# A nanobody against a Caudoviricetes tail protein

The target is a tail protein from an unclassified Caudoviricetes virus, possibly a single domain of it: MIKINGNEILKQPTSYNDDPETIKTDSFAIDGTIERQKYPDKKRVKLSYDRATPELVRYFKDLENQAQITFENNESVWGLLSFTGLITDFSVSEYRRGGDLLTELDVTIREF

The starting nanobody, numbered sequentially rather than by an antibody scheme: EVQLVESGGGLVQAGGSLRLSCVASGITDGLKIMAWYRQPPGNERDWVATIKNDYINYADSVKGRFTVSRDNAKNTLYLQMNSLEPEDTATYYCWDFDREIWGQGTLVTVSS

Predicted starting complex, target first:
């Protein structure tokens, strides 16, 4: 079950990805050689919807306007996923299929 | 190419204040979602504060003592640190969420 701010998500995503993002930074050692520094992975979640209603778009728009949110998923392949962060990307795309206008929604949530 | 450069670190006695700056160069569309992190010696990089539009979130450990601000005309992010404690000793980094880049860091040392 996916929860945002302690509440069950309005609609299950069509596609879900929570693979951690590895962050690496190069620095110079005293002798001028390059040292690669590794930092702990930051949690990142991407939610994709291939058919988003106006209600669902508004739901995520309201969340995007918040300074922080909590994200939980107890059914992740990584076990219990829980973090505090914010929505960093929110995109709405419209396309036509057989004359119908369809709305795609992509949301990215990132740990502080 | 976008680069972030922190400055303003130094040695300060407990109870003192410092103001850090993070100047972003090579930016054409302004600063969006920015953050301050800190890395105490021998420890992982910890989140300090995030600024998104007009709202700012702080880690509990710094709330009420640290203030984030920005000058959009100069593409500069600031961290005002008051009532500094020895546990605030760390290298402070700014982070750009959209571009996923770190600055080089500036060292803050708080002596007893």
């Amino acid at each position: 079950m996916i929860k945002i701010n302690g509440n069950e998500i309005l609609k299950q995503p069509t596609s879900y990805n929570d693979d951690p993002e590895t962050i690496k930074t190069d620095s110079f050692a005293i002798d001028g050689t390059i040292e690669r520094q590794k930092y702990p992975d930051k949690k990142r979640v991407k939610l994709s919807y291939d058919r988003a209603t106006p209600e669902l778009v508004r739901y995520f728009k309201d969340l995007e306007n918040q300074a922080q949110i909590t994200f939980e998923n107890n059914e992740s392949v990584w076990g219990l996923l829980s973090f505090t962060g914010l929505i960093t990307d929110f995109s709405v795309s419209e396309y036509r299929r057989g004359g119908d206008l369809l709305t795609e929604l992509d949301v990215t949530i990132r740990e502080f | 190419e976008v680069q972030l450069v922190e400055s303003g670190g130094g040695l300060v006695q407990a109870g003192g204040s410092l103001r850090l700056s993070c100047v972003a160069s090579g930016i054409t569309d302004g600063l969006k979602i920015m953050a301050w992190y800190r890395q105490p010696p021998g420890n992982e990089r910890d989140w300090v504060a995030t600024i998104k539009n007009d709202y700012i979130n702080y880690a509990d450990s710094v709330k009420g003592r640290f203030t984030v601000s920005r000058d959009n005309a100069k593409n500069t992010l600031y961290l005002q640190m008051n009532s500094l404690e020895p546990e605030d000793t760390a290298t402070y980094y700014c982070w750009d969420f959209d571009r996923e880049i770190w600055g080089q860091g500036t060292l803050v040392t708080v002596s007893s």

All structures and binding outcomes here are computer predictions, not measurements.

## The CDR2 and CDR3 loops

The first mutant has histidine in place of Tyr55 in the binder's CDR2, and the predicted effect is neutral. Neither version docks convincingly, so there are no contacts to compare, and the starting design remains the baseline.

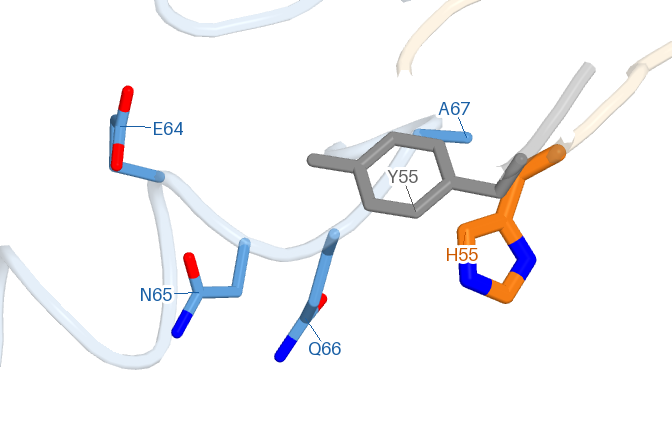
Histidine in place of Tyr55 near target residues Glu64 to Ala67, with the old side chain gray, the new one orange and the target blue. In every panel, a dashed line is a polar contact in that particular model; the text counts only contacts that most of the models share.

Aspartate in place of Glu100, in CDR3, underperforms in silico and is dropped. The side chain keeps its charge but loses a carbon of reach. With both poses uncertain, no contact explains the result.

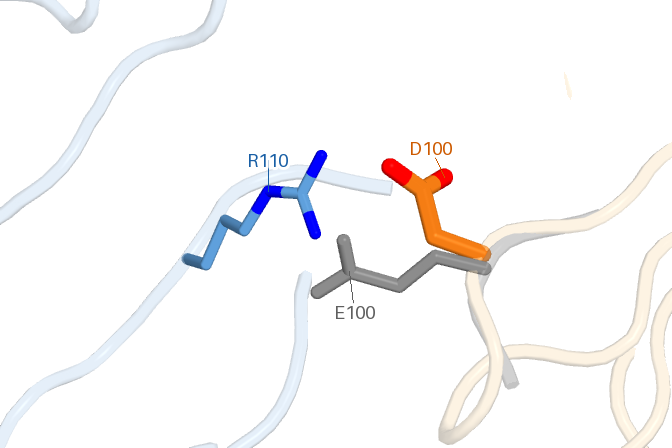
Aspartate in place of Glu100 near target Arg110, with the old binder laid onto the new pose.

The next mutant combines arginine in place of Asn53 (CDR2) with tyrosine in place of Trp95 and leucine in place of Asp98 (both CDR3). It is predicted to improve binding and becomes the baseline. A credible pose now appears: Arg53 forms a salt bridge with the target's helical Glu64 and a hydrogen bond to its Asn65. On the target's strands, Arg110 forms a hydrogen bond with Tyr95, and Thr88 lies against Leu98. No single substitution can take the credit.

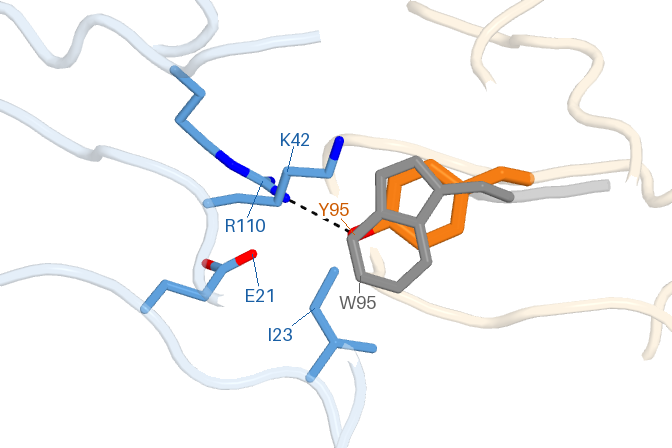
Tyrosine in place of Trp95, with target Glu21, Ile23, Lys42 and Arg110.

## Around the target's Thr88 and Phe112

Alanine in place of Ile33, in CDR1, is predicted to weaken binding sharply and is not kept. Isoleucine rests against target Thr88, whereas the mutant has no reliable pose. A lone methyl group is probably too small to fill that space.

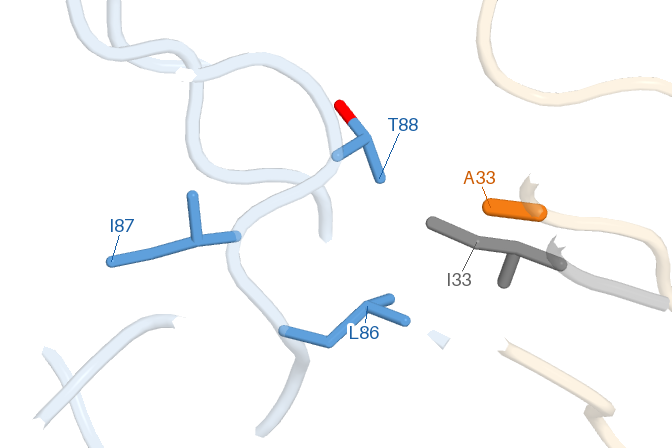
Alanine in place of Ile33, with target Leu86, Ile87 and Thr88.

With arginine in place of Leu98, predicted binding is essentially unchanged, and leucine stays. Arginine only grazes target Thr88, so close packing from this position seems dispensable. Elsewhere, binder Asn57 trades its hydrogen bond to target Gln68 for one to the Ala67 backbone, and it gains contact with target Phe112 as binder Phe97 loses it.

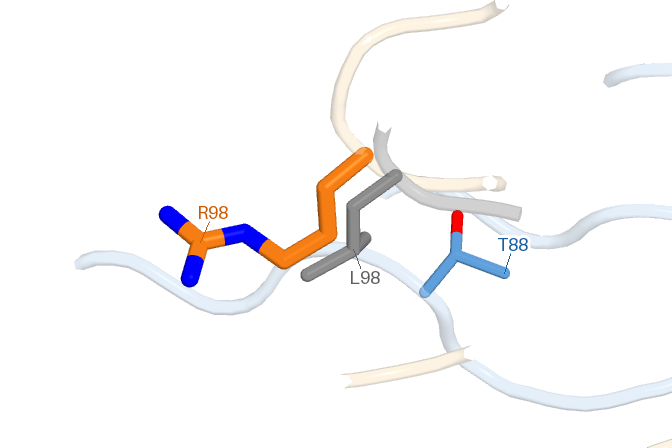
Arginine in place of Leu98, beside target Thr88.

Glutamine in place of Phe97, in CDR3, has a strongly negative predicted effect, so the baseline stands. The phenylalanine ring nestles among target Leu86, Arg110 and Phe112, while its backbone hydrogen-bonds to Arg110. The mutant no longer docks reliably, suggesting that a polar amide cannot replace the ring on this largely nonpolar surface.

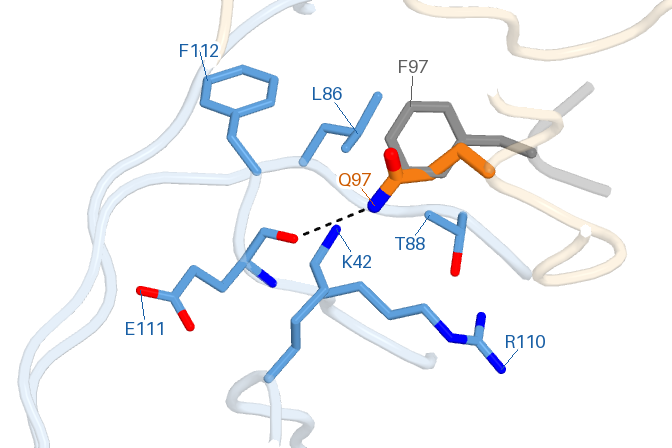
Glutamine in place of Phe97, with target residues including Leu86, Arg110 and Phe112.

Another mutant carries isoleucine in place of Thr50 (CDR2), tyrosine in place of Arg53 and tryptophan in place of Phe97. It underperforms in silico and is set aside, its pose uncertain. In the baseline, Thr50 touches target Phe112, Arg53 pairs with Glu64, and Phe97 fills the patch by Leu86. Lost charge or added bulk could be responsible, but the effects cannot be separated.

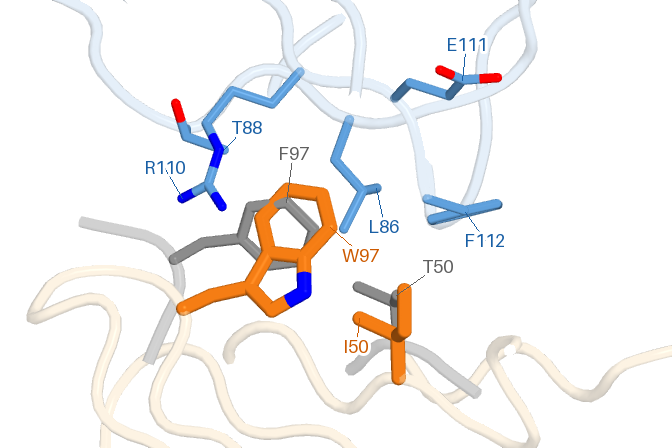
Tryptophan in place of Phe97 and isoleucine in place of Thr50, with target residues including Leu86, Arg110 and Phe112.

## Near the target's Ala67 and Arg110

Arginine in place of Tyr55 makes little difference in silico and is not adopted. Tyrosine only brushes target Asn65 and Ala67. Arginine leans more fully on Ala67, but gains no partner for its charge.

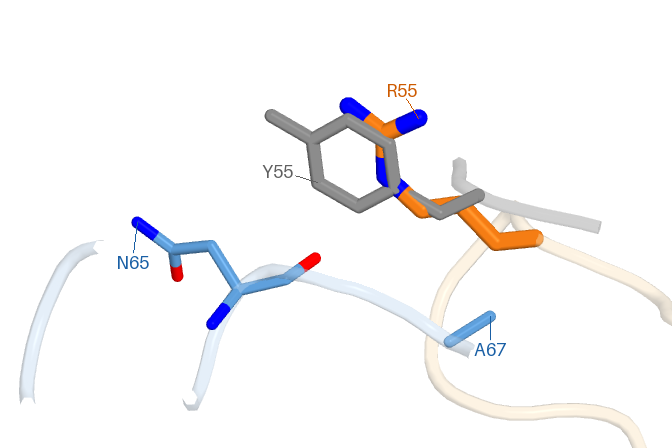
Arginine in place of Tyr55, with target Asn65 and Ala67.

For valine in place of Tyr95, the predicted effect is negative, and tyrosine is retained. Valine is short and has no hydroxyl to reproduce tyrosine's hydrogen bond to target Arg110, which may be why the pose becomes uncertain.

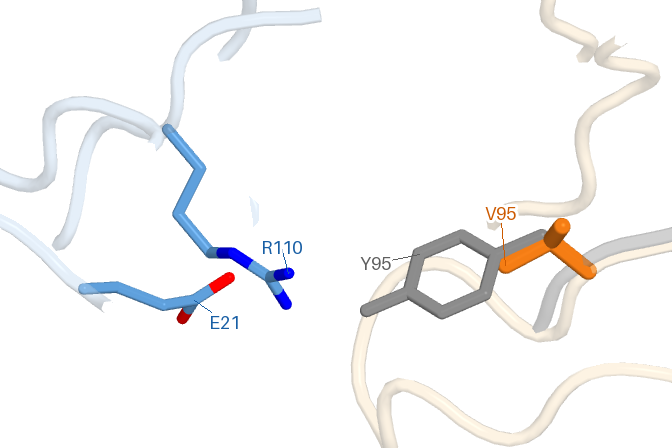
Valine in place of Tyr95, laid onto the earlier design's pose, with target Glu21 and Arg110.

Tryptophan in place of Ile56, in CDR2, leaves predicted binding about level, and the baseline holds. Isoleucine has no consistent target contact, and even the large indole only skims target Ala67, although the pose shifts. This position appears peripheral.

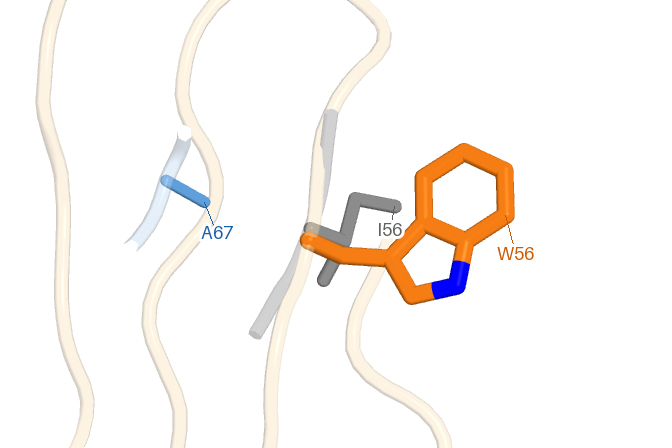
Tryptophan in place of Ile56, near target Ala67.

Alanine in place of Asn57, also in CDR2, is predicted to strengthen binding greatly and gives a new baseline. Asparagine lies against target Gln68 and hydrogen-bonds to it, while alanine sits against Ala67 instead. A small side chain may let CDR2 settle against this target loop more comfortably, outweighing the lost bond.

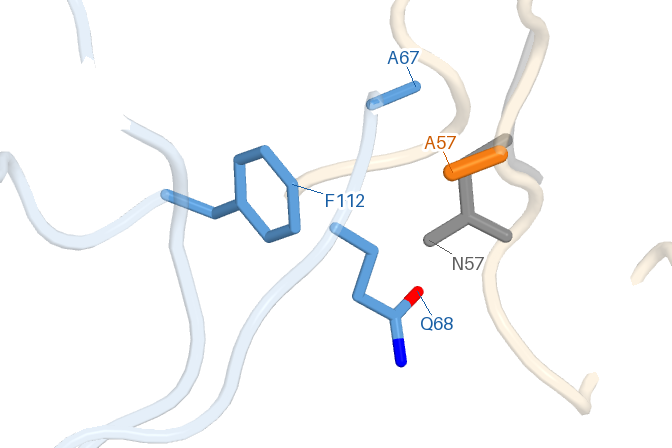
Alanine in place of Asn57, with target Ala67, Gln68 and Phe112.

Leucine in place of Ala57 underperforms badly in silico, so alanine stays. Leucine reaches beyond target Ala67 to Gln68 and Phe112, and the pose shifts. Binder Arg45 gains packing and a hydrogen bond with target Thr25, but Tyr55 leaves target Asn65 and Glu100 approaches the like-charged target Glu21. The extra contacts at position 57 probably reflect crowding.

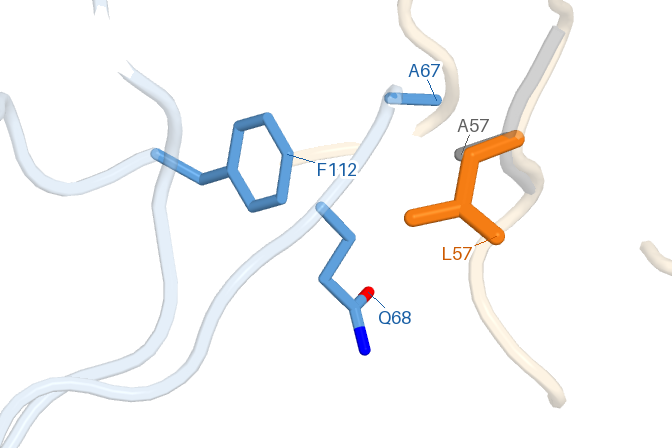
Leucine in place of Ala57, with target Ala67, Gln68 and Phe112 and the old binder laid onto the new pose.

## The charged contacts

Proline in place of Arg53 is predicted to impair binding and is discarded. Despite lying near the positive target Lys61, arginine makes a salt bridge with Glu64 and hydrogen bonds to the Glu64 backbone and Asn65. Proline holds no lasting contact. Its binder neighbor Lys52 also loses its packing and salt bridge with Glu64, while gaining contact with target Leu86. The cost plausibly comes from losing both positive partners of Glu64.

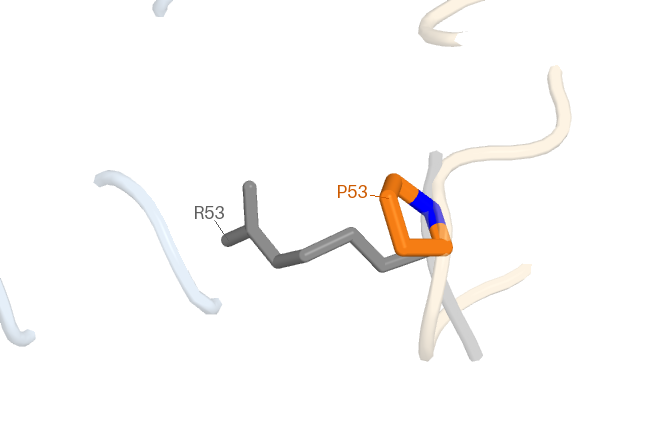
Proline in place of Arg53, with the old binder laid onto the new pose and no target residue close enough to draw.

Serine in place of Glu100 has a negative predicted effect and is not carried forward. Glutamate lies along target Arg110 and forms salt bridges with both it and target Arg44. Serine offers only a hydrogen bond to target Glu21, and a new contact between binder Trp102 and target Ile23 does not compensate. Since aspartate also underperforms, in the starting design, both charge and length seem to matter.

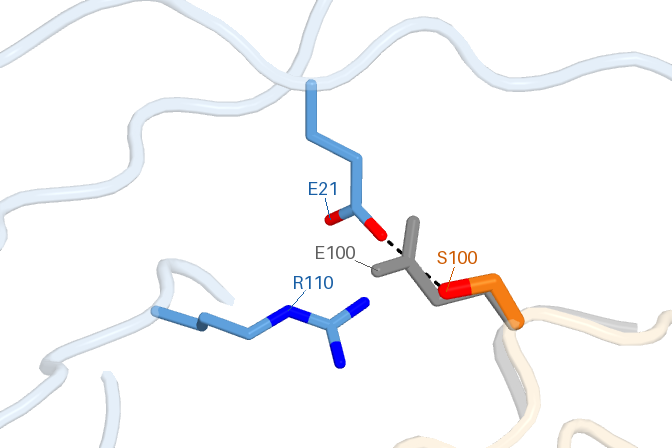
Serine in place of Glu100, with target Glu21 and Arg110 and the old binder laid onto the new pose.

## Along the target's Gln66–Gln68 loop and C-terminus

Leucine in place of Tyr55 outperforms the baseline by a wide margin in silico and replaces it. Tyrosine by now rests on target Asn65, whereas leucine spans Asn65, Gln66 and Ala67. The pose shifts, bringing binder Arg45 against target Thr25, Lys52 against Leu86, and Ala57 against Phe112. A compact, nonpolar side chain may fit this turn better than histidine or arginine, though those were tried in earlier backgrounds.

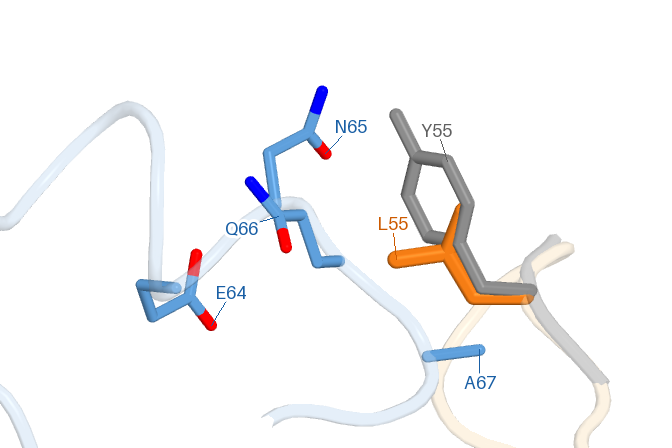
Leucine in place of Tyr55, with target Glu64 to Ala67 and the old binder laid onto the new pose.

Valine in place of Ala57 is predicted to weaken binding, and the baseline is unchanged. It keeps alanine's contacts with target Ala67 and Phe112, adds Gln68 and shifts the pose. Binder Arg53 gains a hydrogen bond to the target's Glu64 backbone and Trp102 meets target Tyr39, but Arg45 loses its packing against Thr25. Asparagine, leucine and valine all reach Gln68 and all trail alanine, which suggests that space here is limited.

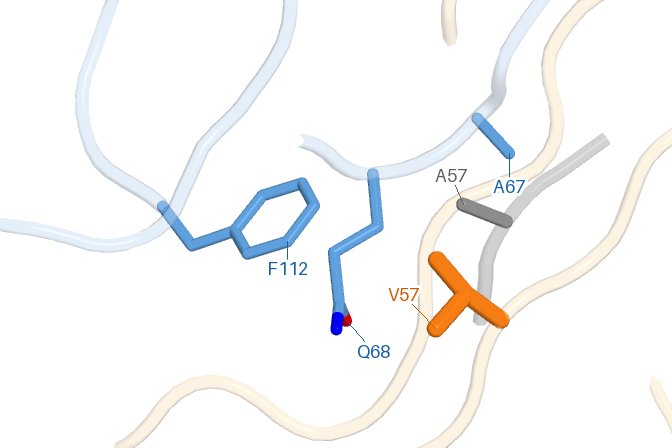
Valine in place of Ala57, with target Ala67, Gln68 and Phe112.

A further mutant has isoleucine in place of Thr50, leucine in place of Ile56 and arginine in place of Phe97. The predicted effect is strongly negative, and none is kept. Position 50 still touches target Phe112, and position 56 still only grazes Ala67. Arg97 forms a salt bridge with target Glu21 and a hydrogen bond to the Glu111 backbone, but it lies against the like-charged Arg110 and gives up Leu86 and Phe112. Contacts also disappear between binder Arg45 and target Thr25, Lys52 and Glu64, and Ala57 and Phe112. Losing the ring is a plausible cause, given the glutamine result, but this mutant does not isolate it.

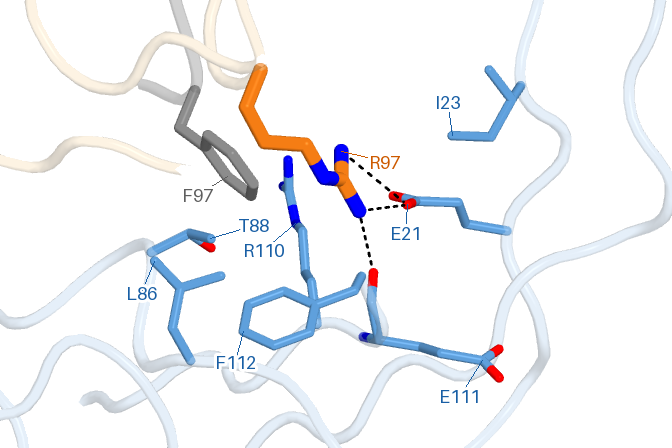
Arginine in place of Phe97, with target residues including Glu21, Leu86, Arg110, Glu111 and Phe112.

## The resulting interface

The best design carries Arg53, Leu55, Ala57, Tyr95 and Leu98. It far outperforms the start in silico and has a confidently predicted interface.

Its sequence is: EVQLVESGGGLVQAGGSLRLSCVASGITDGLKIMAWYRQPPGNERDWVATIKRDLIAYADSVKGRFTVSRDNAKNTLYLQMNSLEPEDTATYYCYDFLREIWGQGTLVTVSS

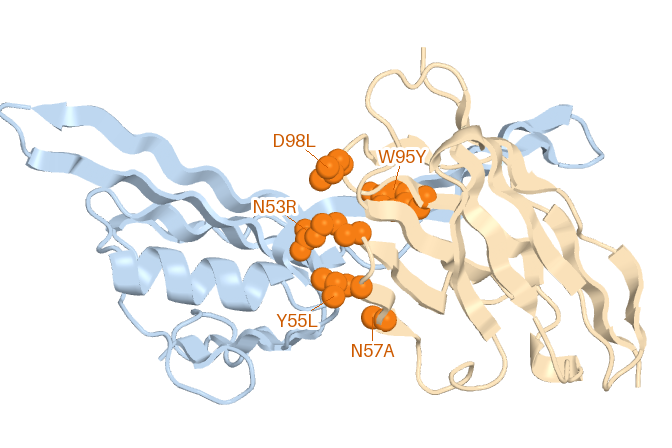
The whole final complex, with the target pale blue, the binder pale orange and the side chains that differ from the start as orange spheres.

The predictions favor a binder that covers the target's Leu86, Thr88 and Phe112 with nonpolar side chains: phenylalanine at binder position 97 and isoleucine at 33. Binder Tyr37, Trp47 and Thr50 also surround Phe112, while Gln39 and Arg45 hydrogen-bond to target Tyr39, though none of these was tested alone.

Around that center, the predictions favor complementary polar groups. Binder Lys52 and Arg53 face target Glu64, Tyr95 hydrogen-bonds to target Arg110, and the long, acidic Glu100 pairs with target Arg44. Along the target's Asn65 to Gln68, fit appears to count for more than the number of contacts, with leucine preferred at binder position 55 and alanine at 57. Positions 56 and 98 look more tolerant.

The substitutions predicted to be worth avoiding are those that enlarge position 57, shrink 33 or 95, put a polar side chain at 97, remove the arginine at 53, or shorten or neutralize the glutamate at 100.